Side-chain choices for a minibinder against an archaeal ADP-ribose pyrophosphatase

The target is an ADP-ribose pyrophosphatase from Archaea: MSITRSSHRDGAKAFIQRGSEVLVTRERRSDGSIYYSLPGGGIEPGESTHDAVKRELSEELGCAGTVGNCLGSCSYTHQSIDATTEYELFAVRLHGEPAPDEREGIVGVEWHRPAAVPELMLDPLAEAVRQTTSPAAPK

The starting design is a 79-residue minibinder: SELSMEEQFLMLMFFLFQLMKRLKPLLSKEQLKRVYKRAKELAKRLLEEGVPPSTIYEILSFLVDYVEEVAKEEKKAAQ

In silico complex, binder last:
């Protein structure tokens, strides 16, 4: 069984700021390897983009949040399965303290300046985070 | 090489997303959300129990085919 060539979906990620820092997720694959990402994931059928972000915050961090404007976008290709997620990044104000859910693969959260995100952050997301904070944030 | 369980689940979700496009003109947004949620839960459980991904693809395809047929029959009966 195979998915047809070049499968695509839409996704959304939360850009959560505290002062000059952005929240990144520390995630563990089943083989034990670590990578970094932003909270979020694929938009599901019947869901609005904002609802998808809210669902992901609840699932991954146990938090509610206020979803604001789209700040940017990036394309991430899942090479091993030849599939691509087209992410939009949204400003999010988190309500409460994040409680990473290890059942979702989230083993921690870290706060980093956009220019100093962890080396193991997924490259397209790291670039999008850097570019998102280059212009001054709207008041 | 062998895909991890994470990669297998993600591949199944891309597949399911494509299948659900067939139901989009037949179902409301709320119905689509409920169908997708249940299919996702089923796929995850079967994968965790060791069912081969090829079998899960067939199950998901069968379920979507069935929902499509029922929805089309209901439209015909309403005409």
């Amino acid at each position: 069984m195979s998915i047809t060539r070049s499968s695509h979906r839409d996704g959304a990620k939360a850009f959560i700021q505290r002062g000059s820092e952005v929240l990144v997720t520390r995630e563990r694959r089943s083989d034990g390897s670590i990578y970094y990402s932003l909270p979020g994931g694929g938009i599901e059928p019947g869901e609005s983009t904002h609802d998808a972000v809210k669902r992901e915050l609840s699932e991954e961090l146990g938090c509610a949040g206020t979803v604001g404007n789209c700040l940017g976008s990036c394309s991430y290709t899942h090479q091993s399965i030849d599939a691509t997620t087209e992410y939009e990044l949204f400003a999010v104000r988190l309500h409460g303290e994040p409680a990473p859910d290890e059942r979702e693969g989230i083993v921690g959260v870290e706060w980093h300046r956009p220019a100093a995100v962890p080396e193991l952050m997924l490259d397209p997301l790291a670039e999008a985070v850097r570019q998102t904070t280059s212009p001054a944030a709207p008041k | 090489s062998e895909l991890s369980m994470e990669e297998q689940f993600l591949m199944l979700m891309f597949f399911l997303f494509q299948l659900m496009k067939r139901l989009k003109p037949l179902l409301s947004k709320e119905q689509l959300k409920r169908v997708y949620k249940r299919a996702k839960e089923l796929a995850k459980r079967l994968l965790e129990e060791g069912v081969p991904p090829s079998t899960i693809y067939e199950i998901l395809s069968f379920l979507v085919d069935y929902v499509e047929e029922v929805a089309k029959e209901e439209k015909k009966a309403a005409q």

The site has two main patches. Binder helix 1 lies across target strand residues, including Ser7, Arg9, His78 and Ala83, and reaches the loop residues Ser30, Ser80 and Ile81. Binder helix 2, helped by Phe17 and Met20 from helix 1, covers the target loop running from Glu44 through Pro45 and Gly46 to Glu47.

All the complexes here are models, and the binding outcomes are predictions drawn from them, not measurements. Each variant is made from and compared with the baseline, meaning the best design so far. Substitutions are always in the binder.

Variant 1. For L3V with F14Y, the predicted outcome is a large loss of affinity. In the baseline, binder Leu3 sits in the loop before helix 1 against target Ser80 and Ile81, while Phe14, within the helix, covers a broad patch that includes target Arg9, His78 and Ala83. Valine shortens the reach of the first, and tyrosine adds a hydroxyl to the second that may be costly to bury. The variant cannot be placed reliably on the target, and either change could be responsible.

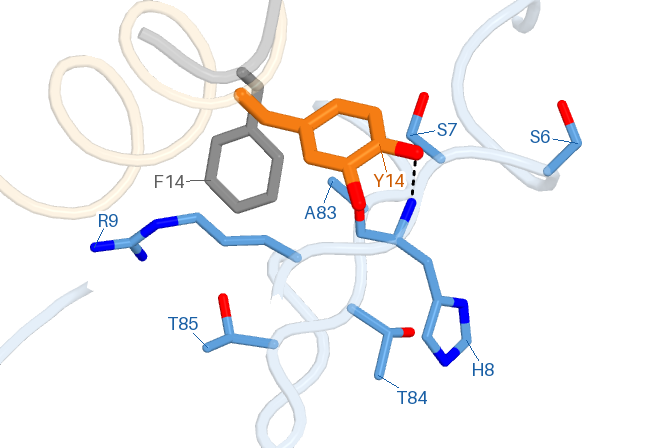
F14Y near target Ser7, His8, Arg9 and Ala83, with the old side chain in gray, the new one in orange and target residues in blue. Only one of the repeated predictions is pictured each time, with dashes for its possible hydrogen bonds; the text counts only contacts that most of the models share.

Variant 2. Looking at F15A, the prediction is sharply reduced binding. Binder Phe15, on helix 1, normally rests against target Ile3, and with alanine no convincing complex emerges. Removing the ring probably gives up that hydrophobic contact and may also loosen the binder's own packing.

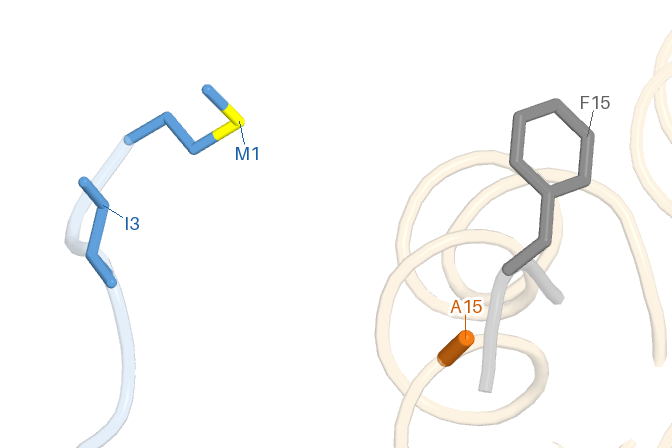
F15A with target Met1 and Ile3.

Variant 3. The effect of L32Y on modelled engagement of the target is a large loss. Binder Leu32, on helix 2, lies against target Pro45, whereas the tyrosine version has no dependable docking position. A plausible reading is that the space beside the proline suits a compact aliphatic group better than a long, rigid ring with a polar tip.

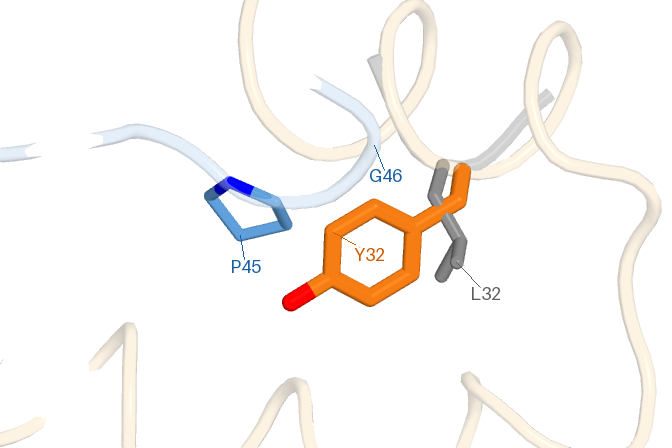
L32Y overlaid on the baseline pose, beside target Pro45 and Gly46.

Variant 4. Y36F is predicted to weaken binding greatly. Binder Tyr36, on helix 2, packs against target Glu44 and Pro45. Phenylalanine keeps the ring and drops only the hydroxyl, yet the binder's placement becomes uncertain. The hydroxyl may suit this partly polar surface, but the baseline shows no hydrogen bond from it to the target, so the contacts do not explain the size of the loss.

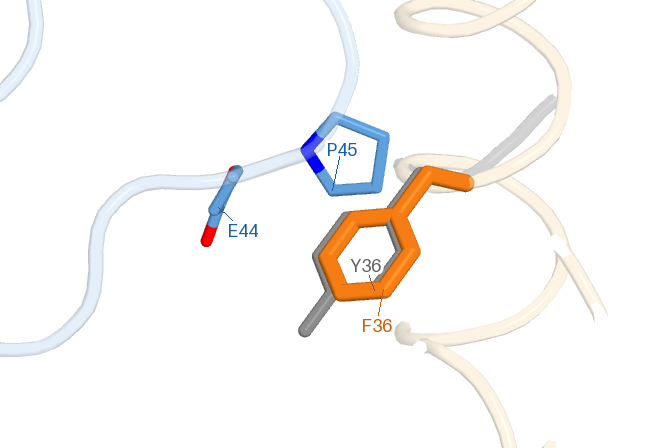
Y36F overlaid on the baseline pose, with target Glu44 and Pro45.

Variant 5. For M20P, the computed result is a steep drop in affinity. Binder Met20 reaches from helix 1 to target Pro45, and the variant has no well-defined bound arrangement. Proline lacks both that reach and the backbone NH needed for helical hydrogen bonding, so it probably distorts the helix as well as removing a contact.

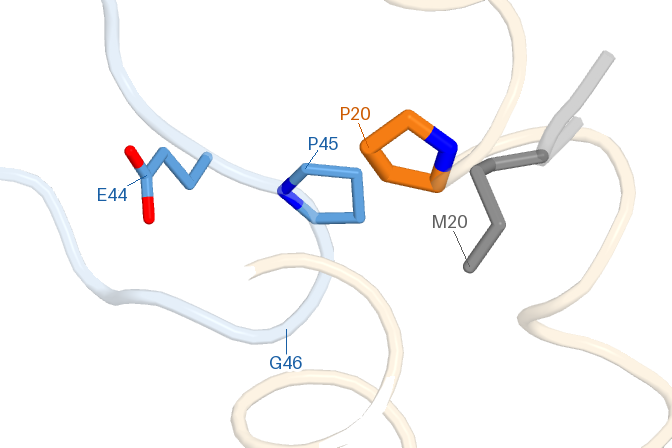
M20P superimposed on the baseline pose, near target Glu44, Pro45 and Gly46.

Variant 6. With E6K, the predicted call is about the same binding. Binder Glu6, early in helix 1, rests on target Ser30, while lysine only grazes target Glu104 and Gly105. Tolerance of a charge reversal suggests that the glutamate's charge contributes little here. The substitution is not carried forward.

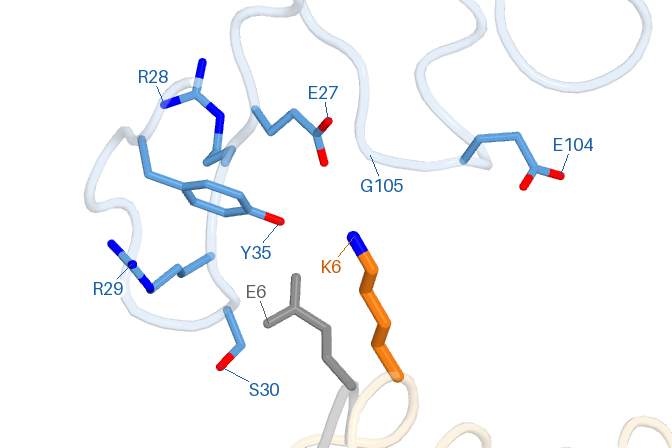
E6K among target Arg29, Ser30, Glu104 and Gly105.

Variant 7. The outcome of K33L for predicted engagement is a loss. Binder Lys33, on helix 2, lies along target Gly46 and Glu47. Leucine keeps no consistent contact with the target, and the binder settles into a different pose. A flexible, positively charged side chain presumably suits this acidic loop better than a branched hydrocarbon does.

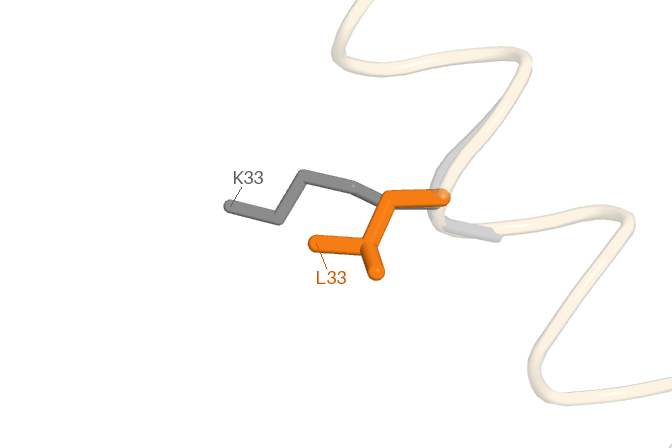
K33L with the earlier binder laid onto the new pose, and no target residue near enough to draw.

Variant 8. In the calculations, E6A weakens binding severely. Alanine removes most of the binder side chain that meets target Ser30, and no trustworthy pose results. Since lysine is tolerated, loss of negative charge alone is an unlikely cause. Position 6 may prefer a polar side chain, though the contacts do not account for so large an effect.

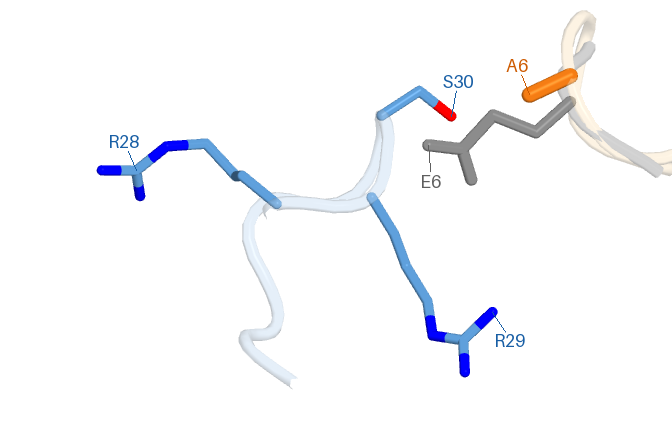
E6A overlaid on the baseline pose, beside target Arg28, Arg29 and Ser30.

Variant 9. For Y36S, the expected outcome is much lower affinity. Serine offers a hydroxyl but lacks the ring that binder Tyr36 lays against target Glu44 and Pro45, and the complex is poorly defined. Together with Y36F, this suggests that neither a bare ring nor a small hydroxyl-bearing side chain can stand in for tyrosine.

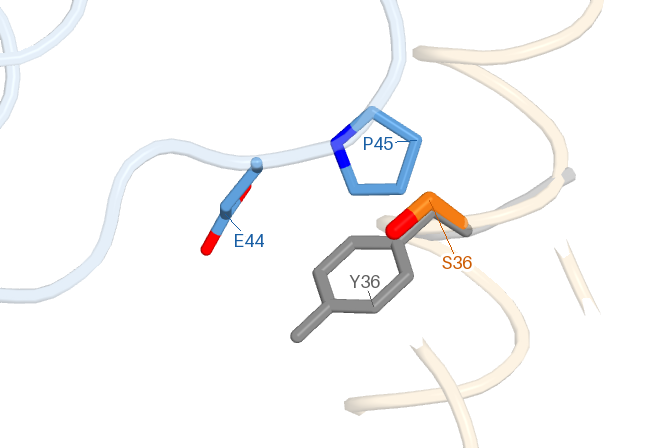
Y36S superimposed on the baseline pose, with target Glu44 and Pro45.

Variant 10. Taking F14G and M20L together, the prediction is greatly reduced binding. Glycine strips away the binder side chain covering the patch around target Arg9 and tends to destabilize helices. Leucine puts a shorter, branched group where Met20 meets target Pro45. Glycine is the more drastic change chemically, but with two substitutions and no reliable pose, the blame cannot be assigned.

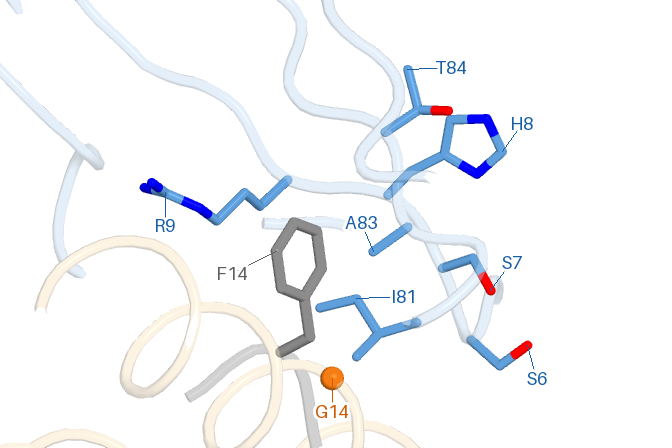
F14G with target Ser7, His8, Arg9, Ile81 and Ala83.

Variant 11. The effect of L10V plus Q18N on modelled engagement is a loss. Binder Val10 still meets target His78 and Ile81, as leucine does. Further along helix 1, Gln18 hydrogen-bonds to the backbone of target His8, but asparagine, one methylene shorter, finds no lasting partner. Binder Phe14 also loses contact with target Ile81. The missing bond, the looser packing or both could matter.

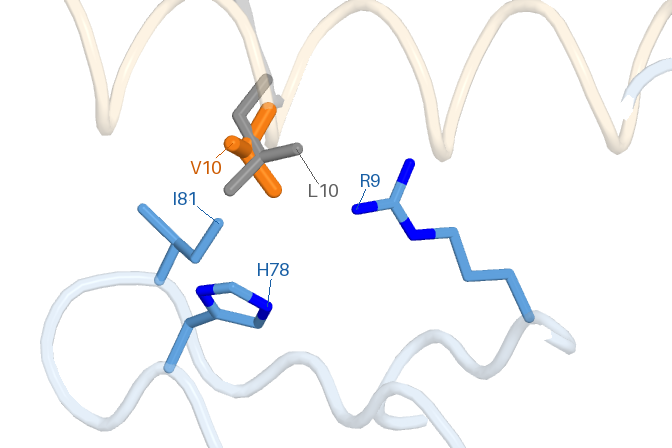
L10V beside target Arg9, His78 and Ile81.

Variant 12. L3I combined with K33T is predicted to weaken binding. Binder Ile3 keeps the contact with target Ile81 but not with Ser80. Thr33 trades lysine's packing along target Gly46 and Glu47 for a hydrogen bond to the Pro45 backbone, and binder Phe14 again parts from target Ile81. The new bond apparently does not repay the lost packing, although the two substitutions cannot be judged separately.

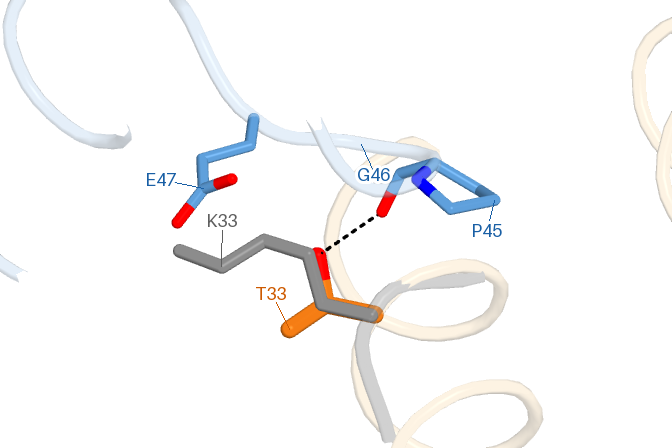
K33T beside target Pro45, Gly46 and Glu47.

Variant 13. For E7W with K33D, the predicted outcome is a major loss of affinity. Binder Glu7, on helix 1, hydrogen-bonds to target Ser80, and bulky tryptophan cannot accept a bond as a carboxylate does. Asp33 would bring negative charge toward target Glu47, where lysine had been lying. Both explanations are reasonable, but the variant yields no credible pose to check them against.

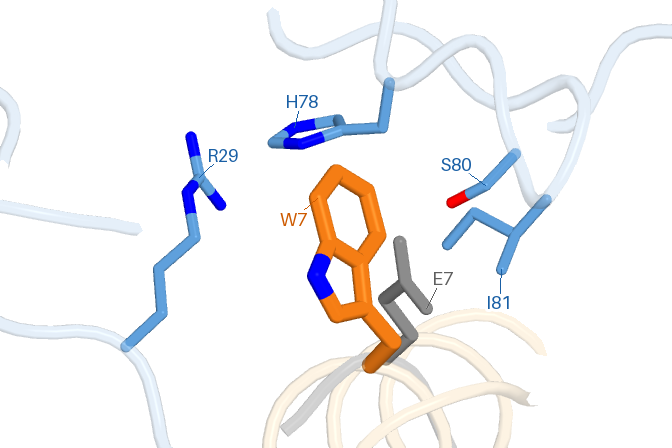
E7W overlaid on the baseline pose, near target Arg29, His78, Ser80 and Ile81.

Variant 14. Looking at E6D, the predicted call is enhanced binding. Where glutamate only rests against target Ser30, binder Asp6 keeps that packing and hydrogen-bonds to both the serine's side chain and its backbone. Binder Leu32 also picks up target Gly46. The charge is unchanged, so the likely advantage is geometric, with the shorter side chain holding its carboxylate where the loop can bond to it. E6D joins the baseline.

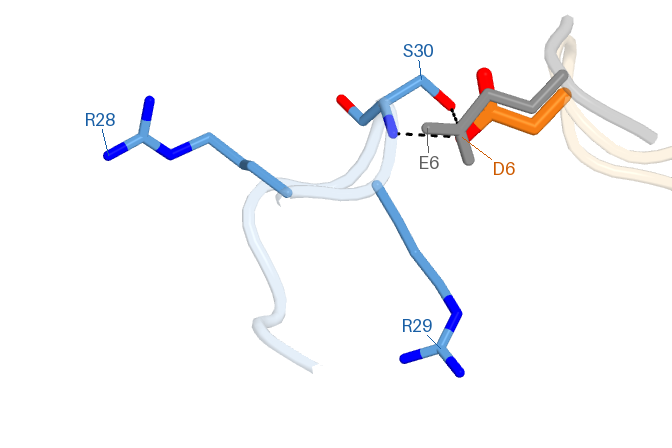
E6D with target Arg28, Arg29 and Ser30.

Variant 15. On the Asp6 baseline, the outcome of Y36R for computed engagement is a large loss. Arginine might seem a natural partner for target Glu44, but it gives up the aromatic ring lying against that residue and Pro45, and the binder no longer docks convincingly. As with phenylalanine and serine, the inference is that this spot favors tyrosine's particular shape and polarity.

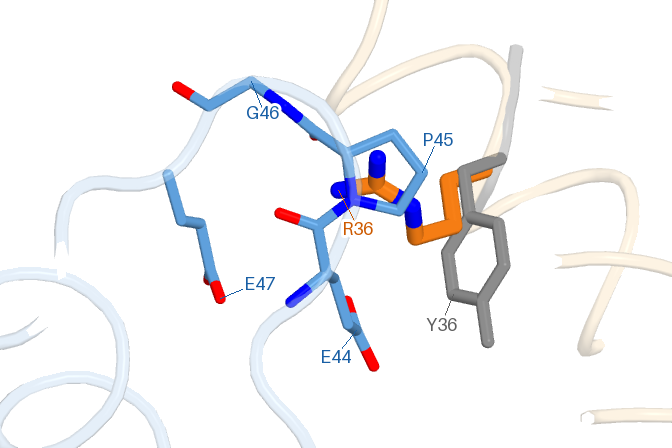
Y36R superimposed on the baseline pose, along target Glu44 to Glu47.

Variant 16. E7I is predicted to weaken binding substantially. In the current baseline, binder Glu7 both touches target Ser80 and hydrogen-bonds to it. An isoleucine side chain cannot make that bond, and the bound position becomes unclear. This single substitution shows that position 7 matters in its own right, probably because the serine needs a polar partner.

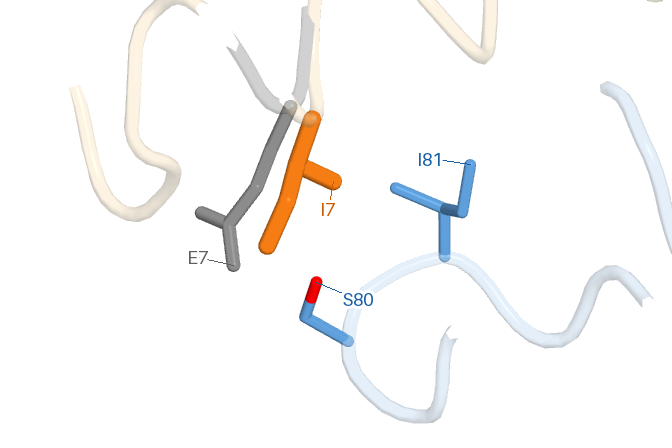
E7I overlaid on the baseline pose, beside target Ser80 and Ile81.

Variant 17. For M5K with F14L, the predicted outcome is a gain of affinity. Binder position 5, on helix 1, only brushes target Ser30 as either methionine or lysine. Leu14 retains just target Arg9 from phenylalanine's broad footprint, but other binder residues gain contacts: Glu7 with target Ile81, Leu10 with target Arg9, and Phe17 with target Glu44. A smaller hydrophobic group may let the helix settle more evenly, and lysine may suit a largely exposed position. Neither is tested alone, so the credit goes to the pair, and both are kept.

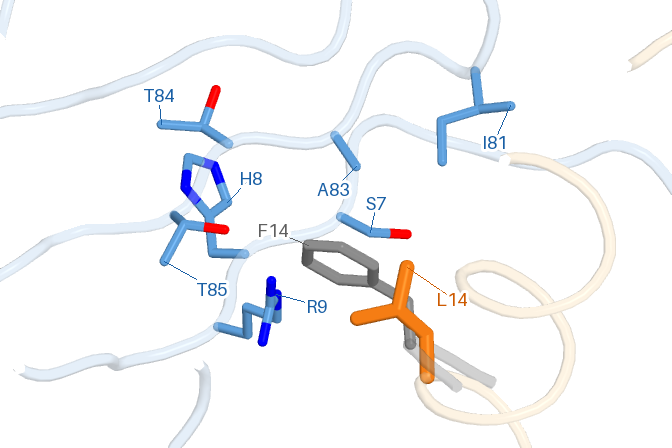
F14L near target Ser7, His8, Arg9, Ile81 and Ala83.

The best design overall carries M5K, E6D and F14L, and is predicted to bind far better than the start, with a confidently modelled interface. Its sequence is: SELSKDEQFLMLMLFLFQLMKRLKPLLSKEQLKRVYKRAKELAKRLLEEGVPPSTIYEILSFLVDYVEEVAKEEKKAAQ

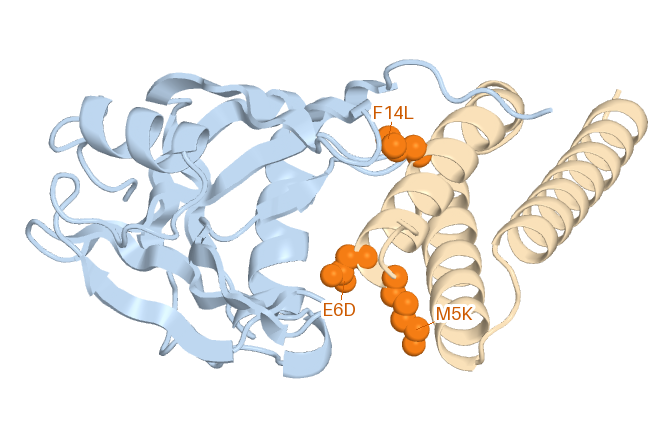
The whole final complex, with the target in pale blue, the binder in pale orange and the side chains that differ from the start as orange spheres.

So what does this target want from a binder? At the start of helix 1, the predictions favor polar side chains of suitable length: aspartate at position 6 to bond with target Ser30 and lie against Arg29, and glutamate at position 7 to bond with target Ser80. Beside them they favor a hydrophobic face, with binder Leu3, Leu10 and Met11 gathered around target Ile81. Leucine at position 14, tested together with Lys5, is preferred to phenylalanine, so the side chain with the widest footprint need not give the best design. Binder Phe15 and Gln18 are retained, although their starting contacts are not evident in the final interface.

At the other patch, the predictions favor surrounding target Pro45 with binder Phe17, Met20, Leu32 and Tyr36, with tyrosine preferred to every replacement tried at position 36. Lysines on helix 2 serve the polar rim. In the final model, binder Lys33 forms a salt bridge with target Asp51, and Lys40 forms one with target Glu44 despite the like charge of target Arg55 nearby. Binder Lys29 rests on target Gly46, and Lys44 bonds to the backbone of target Arg103. Of these lysines, only Lys33 is tested by substitution.

The predictions argue against proline at binder position 20, alanine at 6 or 15, tyrosine at 32, isoleucine at 7 and leucine at 33. Tyrosine or glycine at 14, and the replacements at 3, 10 and 18, appear only in losing pairs, so the case against each is less certain. Overall, the models favor well-fitted hydrophobic packing around target Ile81 and Pro45, bordered by carboxylates facing target Ser30 and Ser80 and lysines facing its acidic residues.